Target, a nuclease from Alphaproteobacteria: MWKPPLLALLLLSPAPPAGGGGRDALMDEIERKVVLPDGARPLRDYGRNYALAGRGIVRGTYLLPLPPRDPASGCAVMLPDLTSRPCTRKEVRQSVAAEAALTAAQTRAGTRRWFDDPRRLPRIFDGGCAQVTVEYDVAAHHVLAVACNGDA

Starting minibinder, 91 residues: MSERIKPDGPGVYTVEAEGDDPYDNEVLPVEIDGRPFFRIVAIPPDDAALPRTFLVELPVPAEELSEEELLAEIRAAVERVRAHLREEEAR

A model of the two together, with the target as the first chain:
């Protein structure tokens, strides 16, 4: 015996529970409503990262991709006396490999990613509009804050 | 409560230009030949100039540092790069 018959389009049952699909709809809503600060690039230029930061607030961190690096660009090792020496070939190779691993792990420009743990959002130090932070109130359907990193 | 969870997403830190230091600095913890470093890319304000890469050795791996300790080490490393660039440009 089922209380809501199938005809119950009236199921009055709740909307599908939030989940992977709900996350996508939530990110869509945020992105429709967000107004990026002056000096920011268009939204699609950012790799966009989101997590539930507690108390019904979604935090977003939008990052521009690292610019391409010329491998022939200078590489130097800092010495204790504020001087430097050129990197060895091995140091250059390992530095390049680390950058490639970082790039492969980053959310690509024009795409977005949800993190289950807000502590895994990219950390934001000063960075201007290469990094944009967003806070969104889920219940109020309202963007609370949008700032380039270091705005104050 | 929460379990210990190792970060598996990208860790990107940027220290924006300030005061007399015109470079933005992108900071990535790396391991070079088994030793911990920061890879710091100093990005000049002029689009025509090329970024500069600096390796700054850490006393311990970045993943062994607390968040507060990591931020302090990043600031210290960036200040060393800034001082170096100021000295270089004063020549």
């Amino acid at each position: 015996m089922w209380k809501p018959p199938l005809l119950a389009l009236l199921l009055l049952s709740p909307a599908p529970p939030a989940g992977g699909g709900g996350r996508d709809a939530l990110m869509d809503e945020i992105e429709r409503k967000v107004v990026l600060p002056d000096g920011a690039r268009p939204l699609r230029d950012y790799g966009r990262n989101y997590a539930l930061a507690g108390r019904g607030i979604v935090r977003g961190t939008y990052l521009l991709p690292l610019p391409p690096r010329d491998p022939a660009s200078g590489c130097a090792v800092m010495l204790p006396d504020l001087t430097s020496r050129p990197c060895t070939r091995k140091e250059v190779r390992q530095s390049v490999a680390a950058e490639a691993a970082l790039t492969a792990a980053q959310t690509r420009a024009g795409t977005r990613r949800w993190f289950d743990d807000p502590r895994r959002l990219p950390r934001i130090f000063d960075g201007g509009c290469a990094q944009v932070t967003v806070e969104y109130d889920v219940a109020a359907h309202h963007v609370l804050a949008v700032a380039c990193n270091g705005d104050a | 409560m929460s379990e210990r969870i190792k970060p598996d997403g990208p860790g990107v830190y940027t220290v924006e230009a300030e005061g007399d230091d015109p470079y933005d600095n992108e900071v990535l913890p790396v391991e070079i030949d088994g030793r911990p470093f920061f890879r710091i890319v100093a990005i000049p304000p002029d689009d025509a100039a090329l970024p500069r890469t600096f390796l700054v050795e850490l006393p311990v791996p970045a993943e062994e540092l607390s968040e507060e300790e990591l931020l302090a080490e990043i600031r210290a490393a960036v200040e060393r790069v800034r001082a170096h660039l100021r000295e270089e440009e004063a020549r």

The site centres on the target strand A76–L79, which pairs with the binder's fourth strand. Beside it, target M78 and L82 meet the binder's helix. The binder's second and third strands face a target helix running through K90, E99 and L102, as well as the loop around target R69, while its first strand reaches target F125 and D126.

Every structure here is a model, and each verdict on binding is a prediction from the modelled interface, not a measurement. Substitutions are always in the binder and are made on the incumbent, the best design so far.

## Design 1: L50I

The predicted interface with L50I is about as good as that of the starting design, which remains the incumbent. Binder L50 lies in a loop and only grazes target S73, as does isoleucine. Moving the branch point of a hydrophobic side chain probably matters little with so little contact.

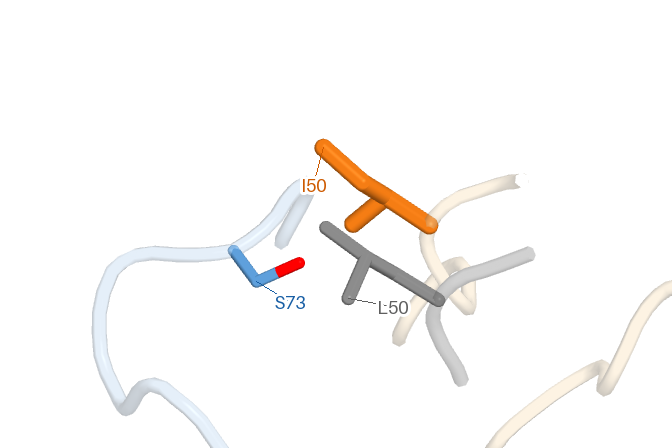
L50I beside target S73, with the old side chain in gray, the new one in orange and the target in blue. These views use one predicted model apiece and draw its polar contacts as dashes; some don't hold up in repeat predictions, and the text doesn't count them.

## Design 2: G11E, T53R

Introducing G11E and T53R is predicted to raise binding, and both are carried forward. Binder loop residue G11 hardly reaches target L102, whereas E11 forms a salt bridge with target R123. On the fourth strand, R53 keeps threonine's backbone hydrogen bonds to target G74 and A76 and its packing on C75, and adds a salt bridge to target E99.

Both new side chains find an opposite charge, which may explain the gain, though neither is tested alone. Elsewhere, binder I5 and D8 pick up contacts with target R119 and F115.

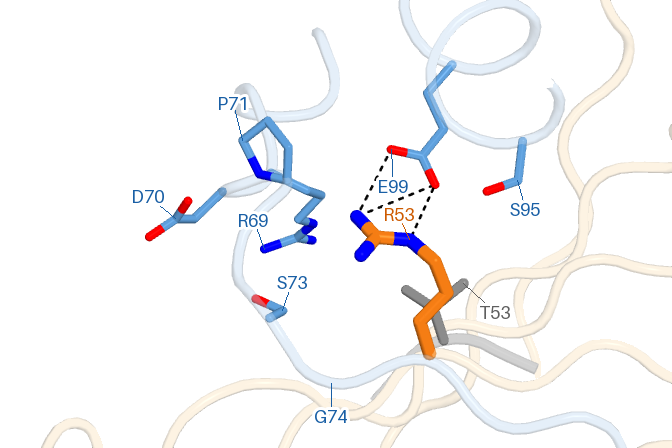
T53R among target R69, S73, G74 and E99.

## Design 3: E26W, L28F, L55S

All told, the E26W, L28F, L55S variant is expected to bind more strongly, and it becomes the incumbent. On the second strand, binder E26 touches target L66 and pairs with R69. Tryptophan gives up that salt bridge but spreads over target L64, P65, L66, P67, I124 and A130, a nonpolar surface suited to a broad ring. Binder L28 rests on target A98 and E99, while F28 reaches L66, E99 and L102.

On the fourth strand, S55 loses leucine's packing on target C75, V77, C87 and E91 but keeps the backbone bonds to A76 and M78. The E11 salt bridge also disappears. The aromatic packing plausibly outweighs these losses, but the three contributions cannot be separated.

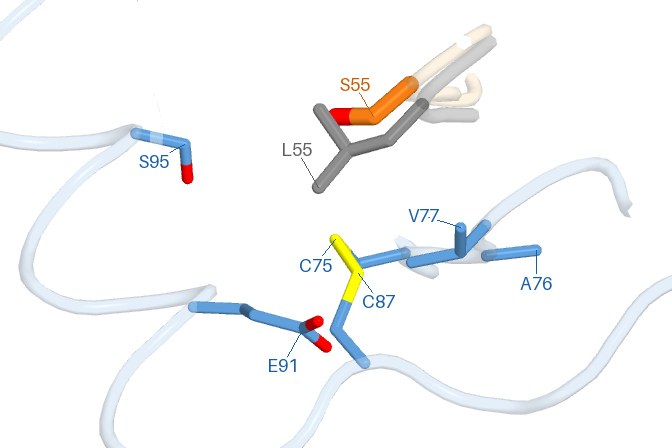
L55S near target C75, A76, V77, C87 and E91.

## Design 4: I32R

The modelled interface with I32R is far worse than the incumbent's. Binder I32, on the second strand, lightly brushes target E91 and Q94. Arginine brushes only Q94 and forms no salt bridge with E91. The neighbouring binder D33 loses its salt bridge to target K90, and binder K6 its hydrogen bond to target R120. A long, charged side chain may unsettle this edge, though its own slight contacts hardly explain so large a drop.

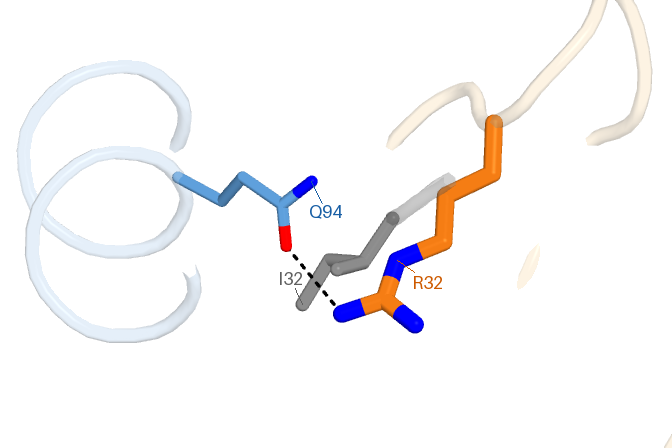
I32R near target Q94, with the old binder laid onto the new pose.

## Design 5: D8R, R39K, I43F

Introducing D8R, R39K and I43F is predicted to lower binding sharply. Binder loop residue D8 packs on target R120 and shares a backbone hydrogen bond with it, while R8 holds no stable contact. On the third strand, K39 keeps arginine's salt bridge to target E99 but loses the hydrogen bond and packing with S95. F43 loses isoleucine's contact with target P67.

The binder shifts on the target. Placing a positive charge beside target R120 could contribute, as could the extra bulk at 43.

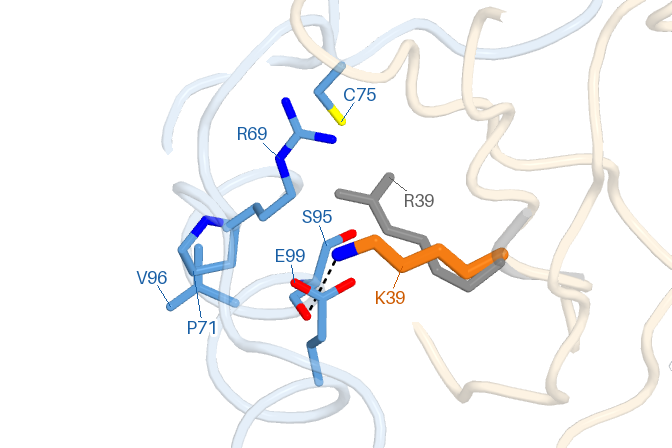
R39K near target R69, S95 and E99.

## Design 6: R39Y, I43W, H84I

The R39Y, I43W, H84I variant is expected to bind more weakly than the incumbent. Binder Y39 trades the salt bridge with target E99 for hydrogen bonds to R69 and E99. W43 still touches target P67. In the binder's helix, H84 packs on target M78 and S84, and I84 on M78 and T83.

All three new residues make contact, but binder W26 loses target P67, F28 loses L66 and V30 loses A98. Larger rings on the third strand may disturb the packing of the second.

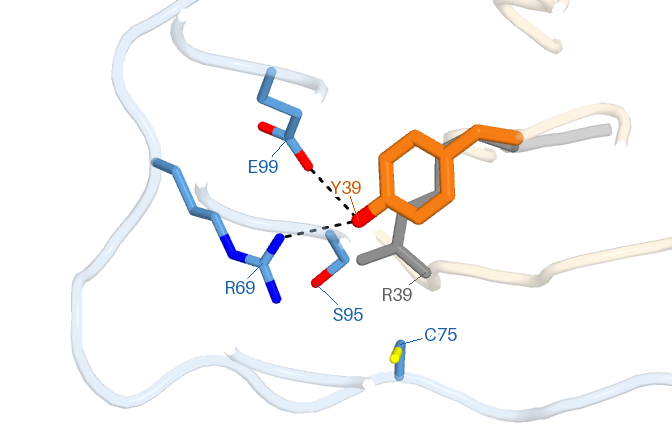
R39Y near target R69, S95 and E99.

## Design 7: P29A

With P29A, the predicted interface roughly equals that of the incumbent, which stays. Neither proline nor alanine at this second-strand position keeps a contact with the target. Binder K6 and T14 lose hydrogen bonds to target R120 and G127 at no evident cost, which suggests that those bonds are dispensable.

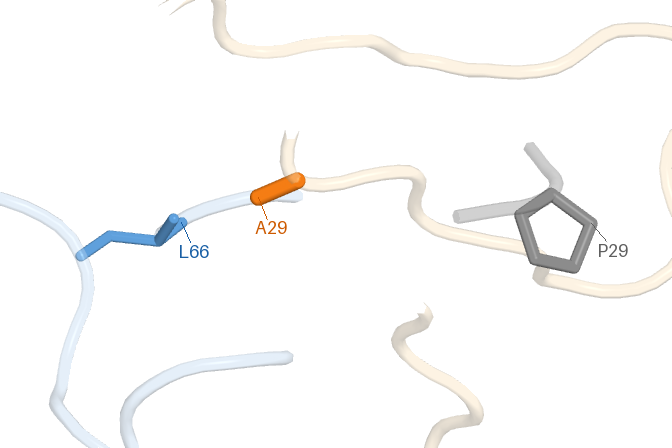
P29A near target L66, with the old binder laid onto the new pose.

## Design 8: Y13I, E16F, S55A

Introducing Y13I, E16F and S55A is expected to weaken binding greatly. On the first strand, binder Y13 packs on target F125, and isoleucine does not. Binder loop residue E16 skims target D126 and G128, while F16 has no lasting contact. A55 lacks the backbone bonds that serine makes to target A76 and M78.

Alanine can make the same backbone bonds, so their loss probably reflects the accompanying change of pose. Removing the aromatic partner of target F125 is one possible trigger.

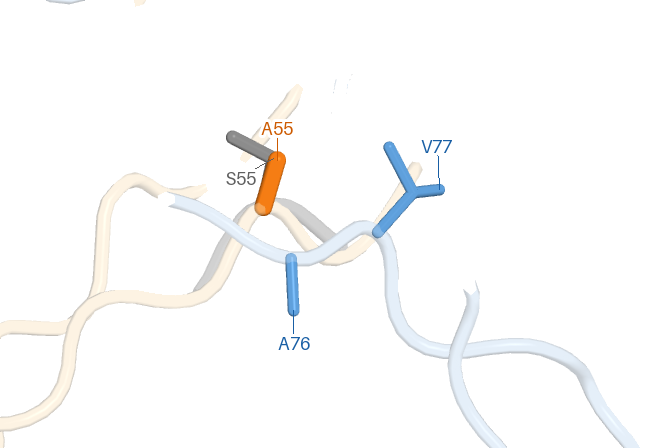
S55A beside target A76 and V77.

## Design 9: V81L

All told, the V81L variant is predicted to bind far more weakly. From the binder's helix, V81 packs on target M78. Leucine loses that contact, the pose moves, and binder I5, K6 and D8 let go of target R119 and R120.

This single substitution adds just one carbon and moves the branch point. The likely reading is a tight fit beside target M78, where shape matters as well as hydrophobicity.

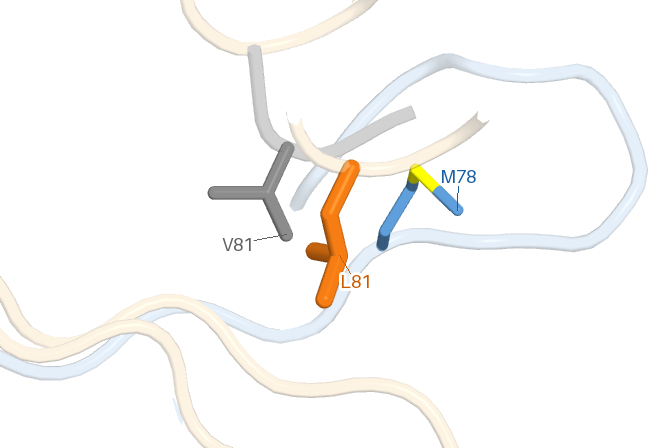
V81L beside target M78.

## Design 10: I5L, R52Y, F54Y

The modelled interface with I5L, R52Y and F54Y falls far below the incumbent's. Binder loop residue I5 packs on target R119, and L5 does not. Position 52 has no stable target contact as either residue. On the fourth strand, binder F54 packs on target A76 and M78, but Y54 ends up glancing off I124 and F125 in a different pose. A hydroxyl may be poorly tolerated in that nonpolar contact, although the other two substitutions could also be responsible.

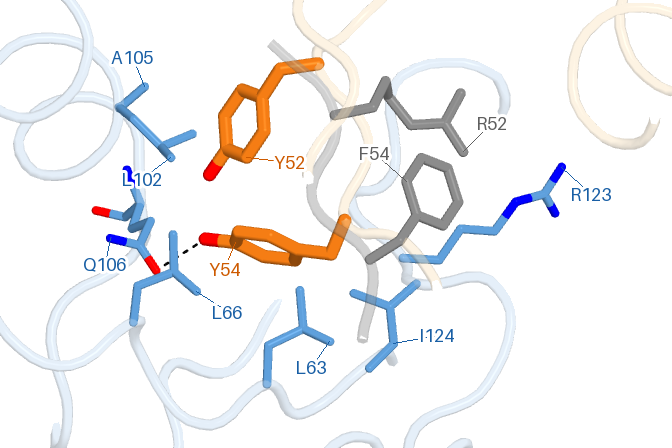
F54Y and R52Y with target L66, L102, R123 and I124, the old binder laid onto the new pose.

## Design 11: P7Y, F28M, R39L

Introducing P7Y, F28M and R39L is predicted to cut binding steeply. Binder loop residue P7 lies lightly against target R120, L121 and P122, whereas Y7 just reaches D126 as the binder repositions. M28 keeps none of phenylalanine's contacts with target L66, E99 and L102. L39 can offer neither the hydrogen bond to target S95 nor the salt bridge to E99. Losing a ring and a charge that both face the target helix probably undermines the original pose.

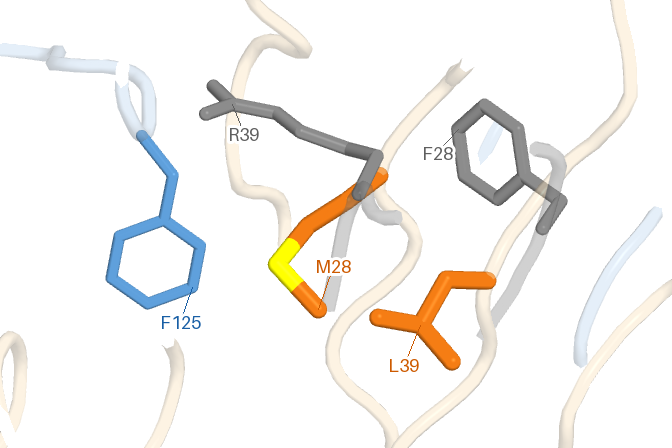
R39L and F28M with target F125, the old binder laid onto the new pose.

## Design 12: R53Y

The R53Y variant is expected to bind much like the incumbent, so R53 stays. Binder R53 now hydrogen-bonds to target S73 and the P67 backbone and pairs with E99, but sits near the like charge of R69. Tyrosine packs on target R69, S73 and E99 and keeps the backbone bond to A76. The salt bridge is evidently not essential, perhaps because ring packing and relief of repulsion compensate.

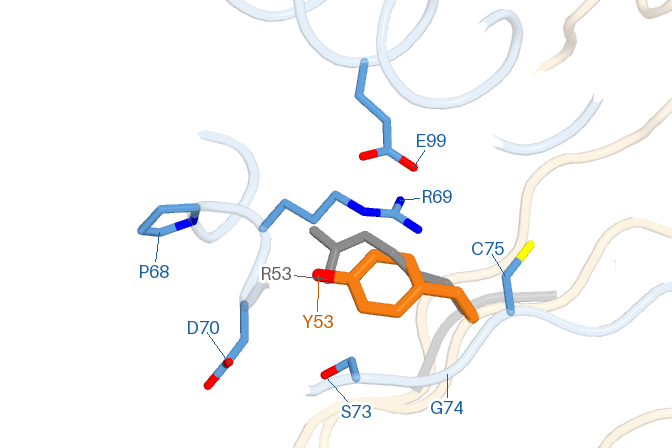
R53Y among target R69, S73 and E99.

## Design 13: I43V

The predicted interface with I43V is better than the incumbent's, and V43 is carried forward. Both side chains pack on target P67 from the third strand. The binder K6 and T14 hydrogen bonds drop out, so the contacts do not explain the gain. A smaller side chain may simply fit better, consistent with the weaker predictions for the designs containing F43 or W43, though those carry other substitutions.

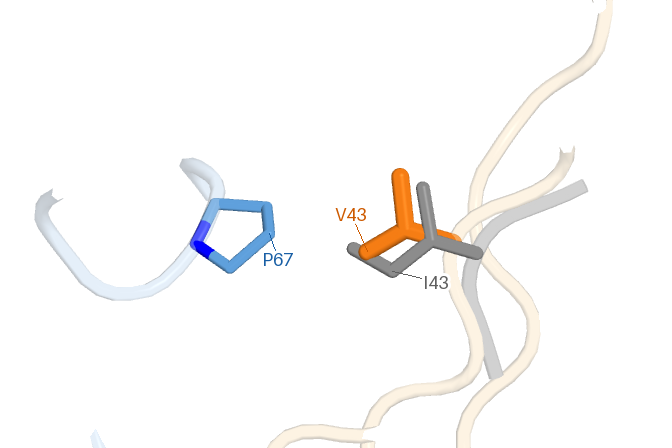
I43V against target P67.

## Design 14: Y13W, W26Y, R53E

Introducing Y13W, W26Y and R53E is predicted to reduce binding severely. Binder W13 still packs on target F125. Y26 keeps target L66 and P67 but loses tryptophan's reach to L64, P65 and A130. E53 reverses arginine's electrostatics, pairing with target R69 while sitting near the like charge of E99. It also loses the hydrogen bonds to target P67, P68 and S73. Reduced nonpolar coverage and the lost hydrogen bonds are both plausible causes.

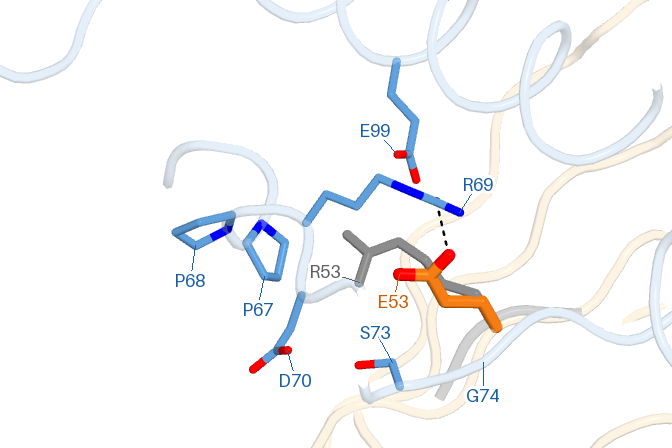
R53E among target P67, P68, R69, S73 and E99.

## Design 15: L71F

All told, the L71F variant is predicted to bind about as well as the incumbent, and L71 is retained. Leucine and phenylalanine both pack on target F125 from the binder's helix. There seems to be room for a ring here, but no clear benefit from one.

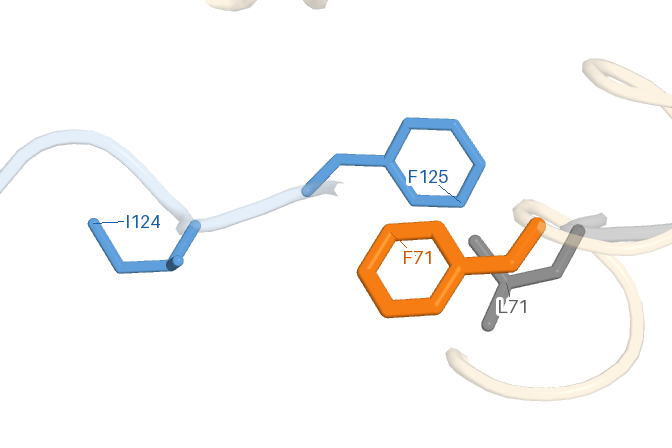
L71F near target I124 and F125.

## Design 16: D33W

With D33W, the modelled interface is much poorer than the incumbent's. Binder loop residue D33 forms a salt bridge with target K90 and a backbone hydrogen bond to Q94. Tryptophan replaces these with packing on target Q94, S95 and A98, while binder D8 loses target R120 and P10 moves off A105 and Q106. This polar end of the target helix appears to prefer a small acid to added hydrophobic surface.

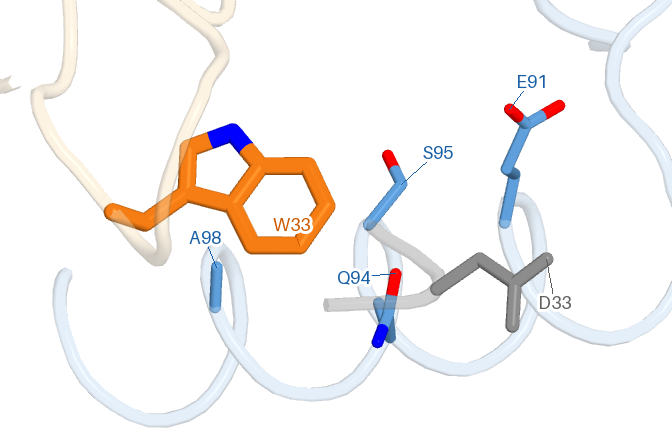
D33W near target E91, Q94, S95 and A98, with the old binder laid onto the new pose.

## What the target wants

The best design overall is design 13, carrying G11E, E26W, L28F, I43V, T53R and L55S. Its interface is confidently modelled and predicted to be far better than the starting one.

Final sequence: MSERIKPDGPEVYTVEAEGDDPYDNWVFPVEIDGRPFFRIVAVPPDDAALPRRFSVELPVPAEELSEEELLAEIRAAVERVRAHLREEEAR

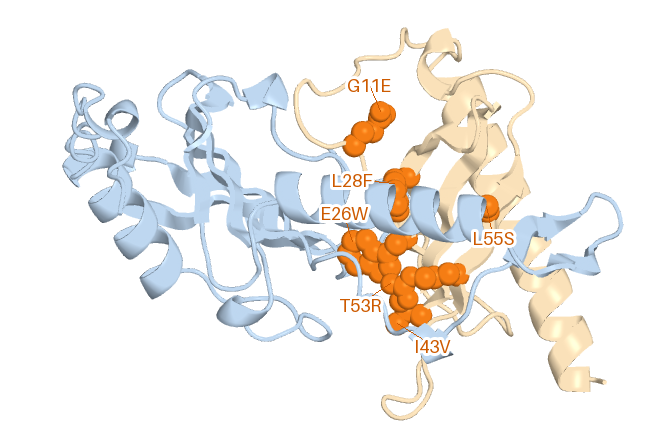
The final complex, with the target in pale blue, the binder in pale orange and side chains that differ from the start as orange spheres.

The predictions favor a binder that pairs its fourth strand with target A76 and M78, using the backbone of positions 53 and 55, and closely surrounds M78 with F54, V56, V81 and H84. They favor broad aromatics at binder 26 and 28, covering target L64–P67 and L102, with a small valine at 43 against target P67. Target F125 takes nonpolar packing from binder Y13 and from either leucine or phenylalanine at 71.

Along the target helix, the favored polar partners are binder D33 for target K90 and binder R39 for target S95 and E99, although R39 is never changed alone. Binder 53 accepts arginine or tyrosine, and positions 29 and 50 tolerate the modest changes tried.

The clearest substitutions to avoid are I32R, D33W and V81L, each predicted to be very costly by itself. Large rings at binder 43, a smaller ring at 26, an acid at 53 and tyrosine at 54 also appear in disfavored designs, but only alongside other changes.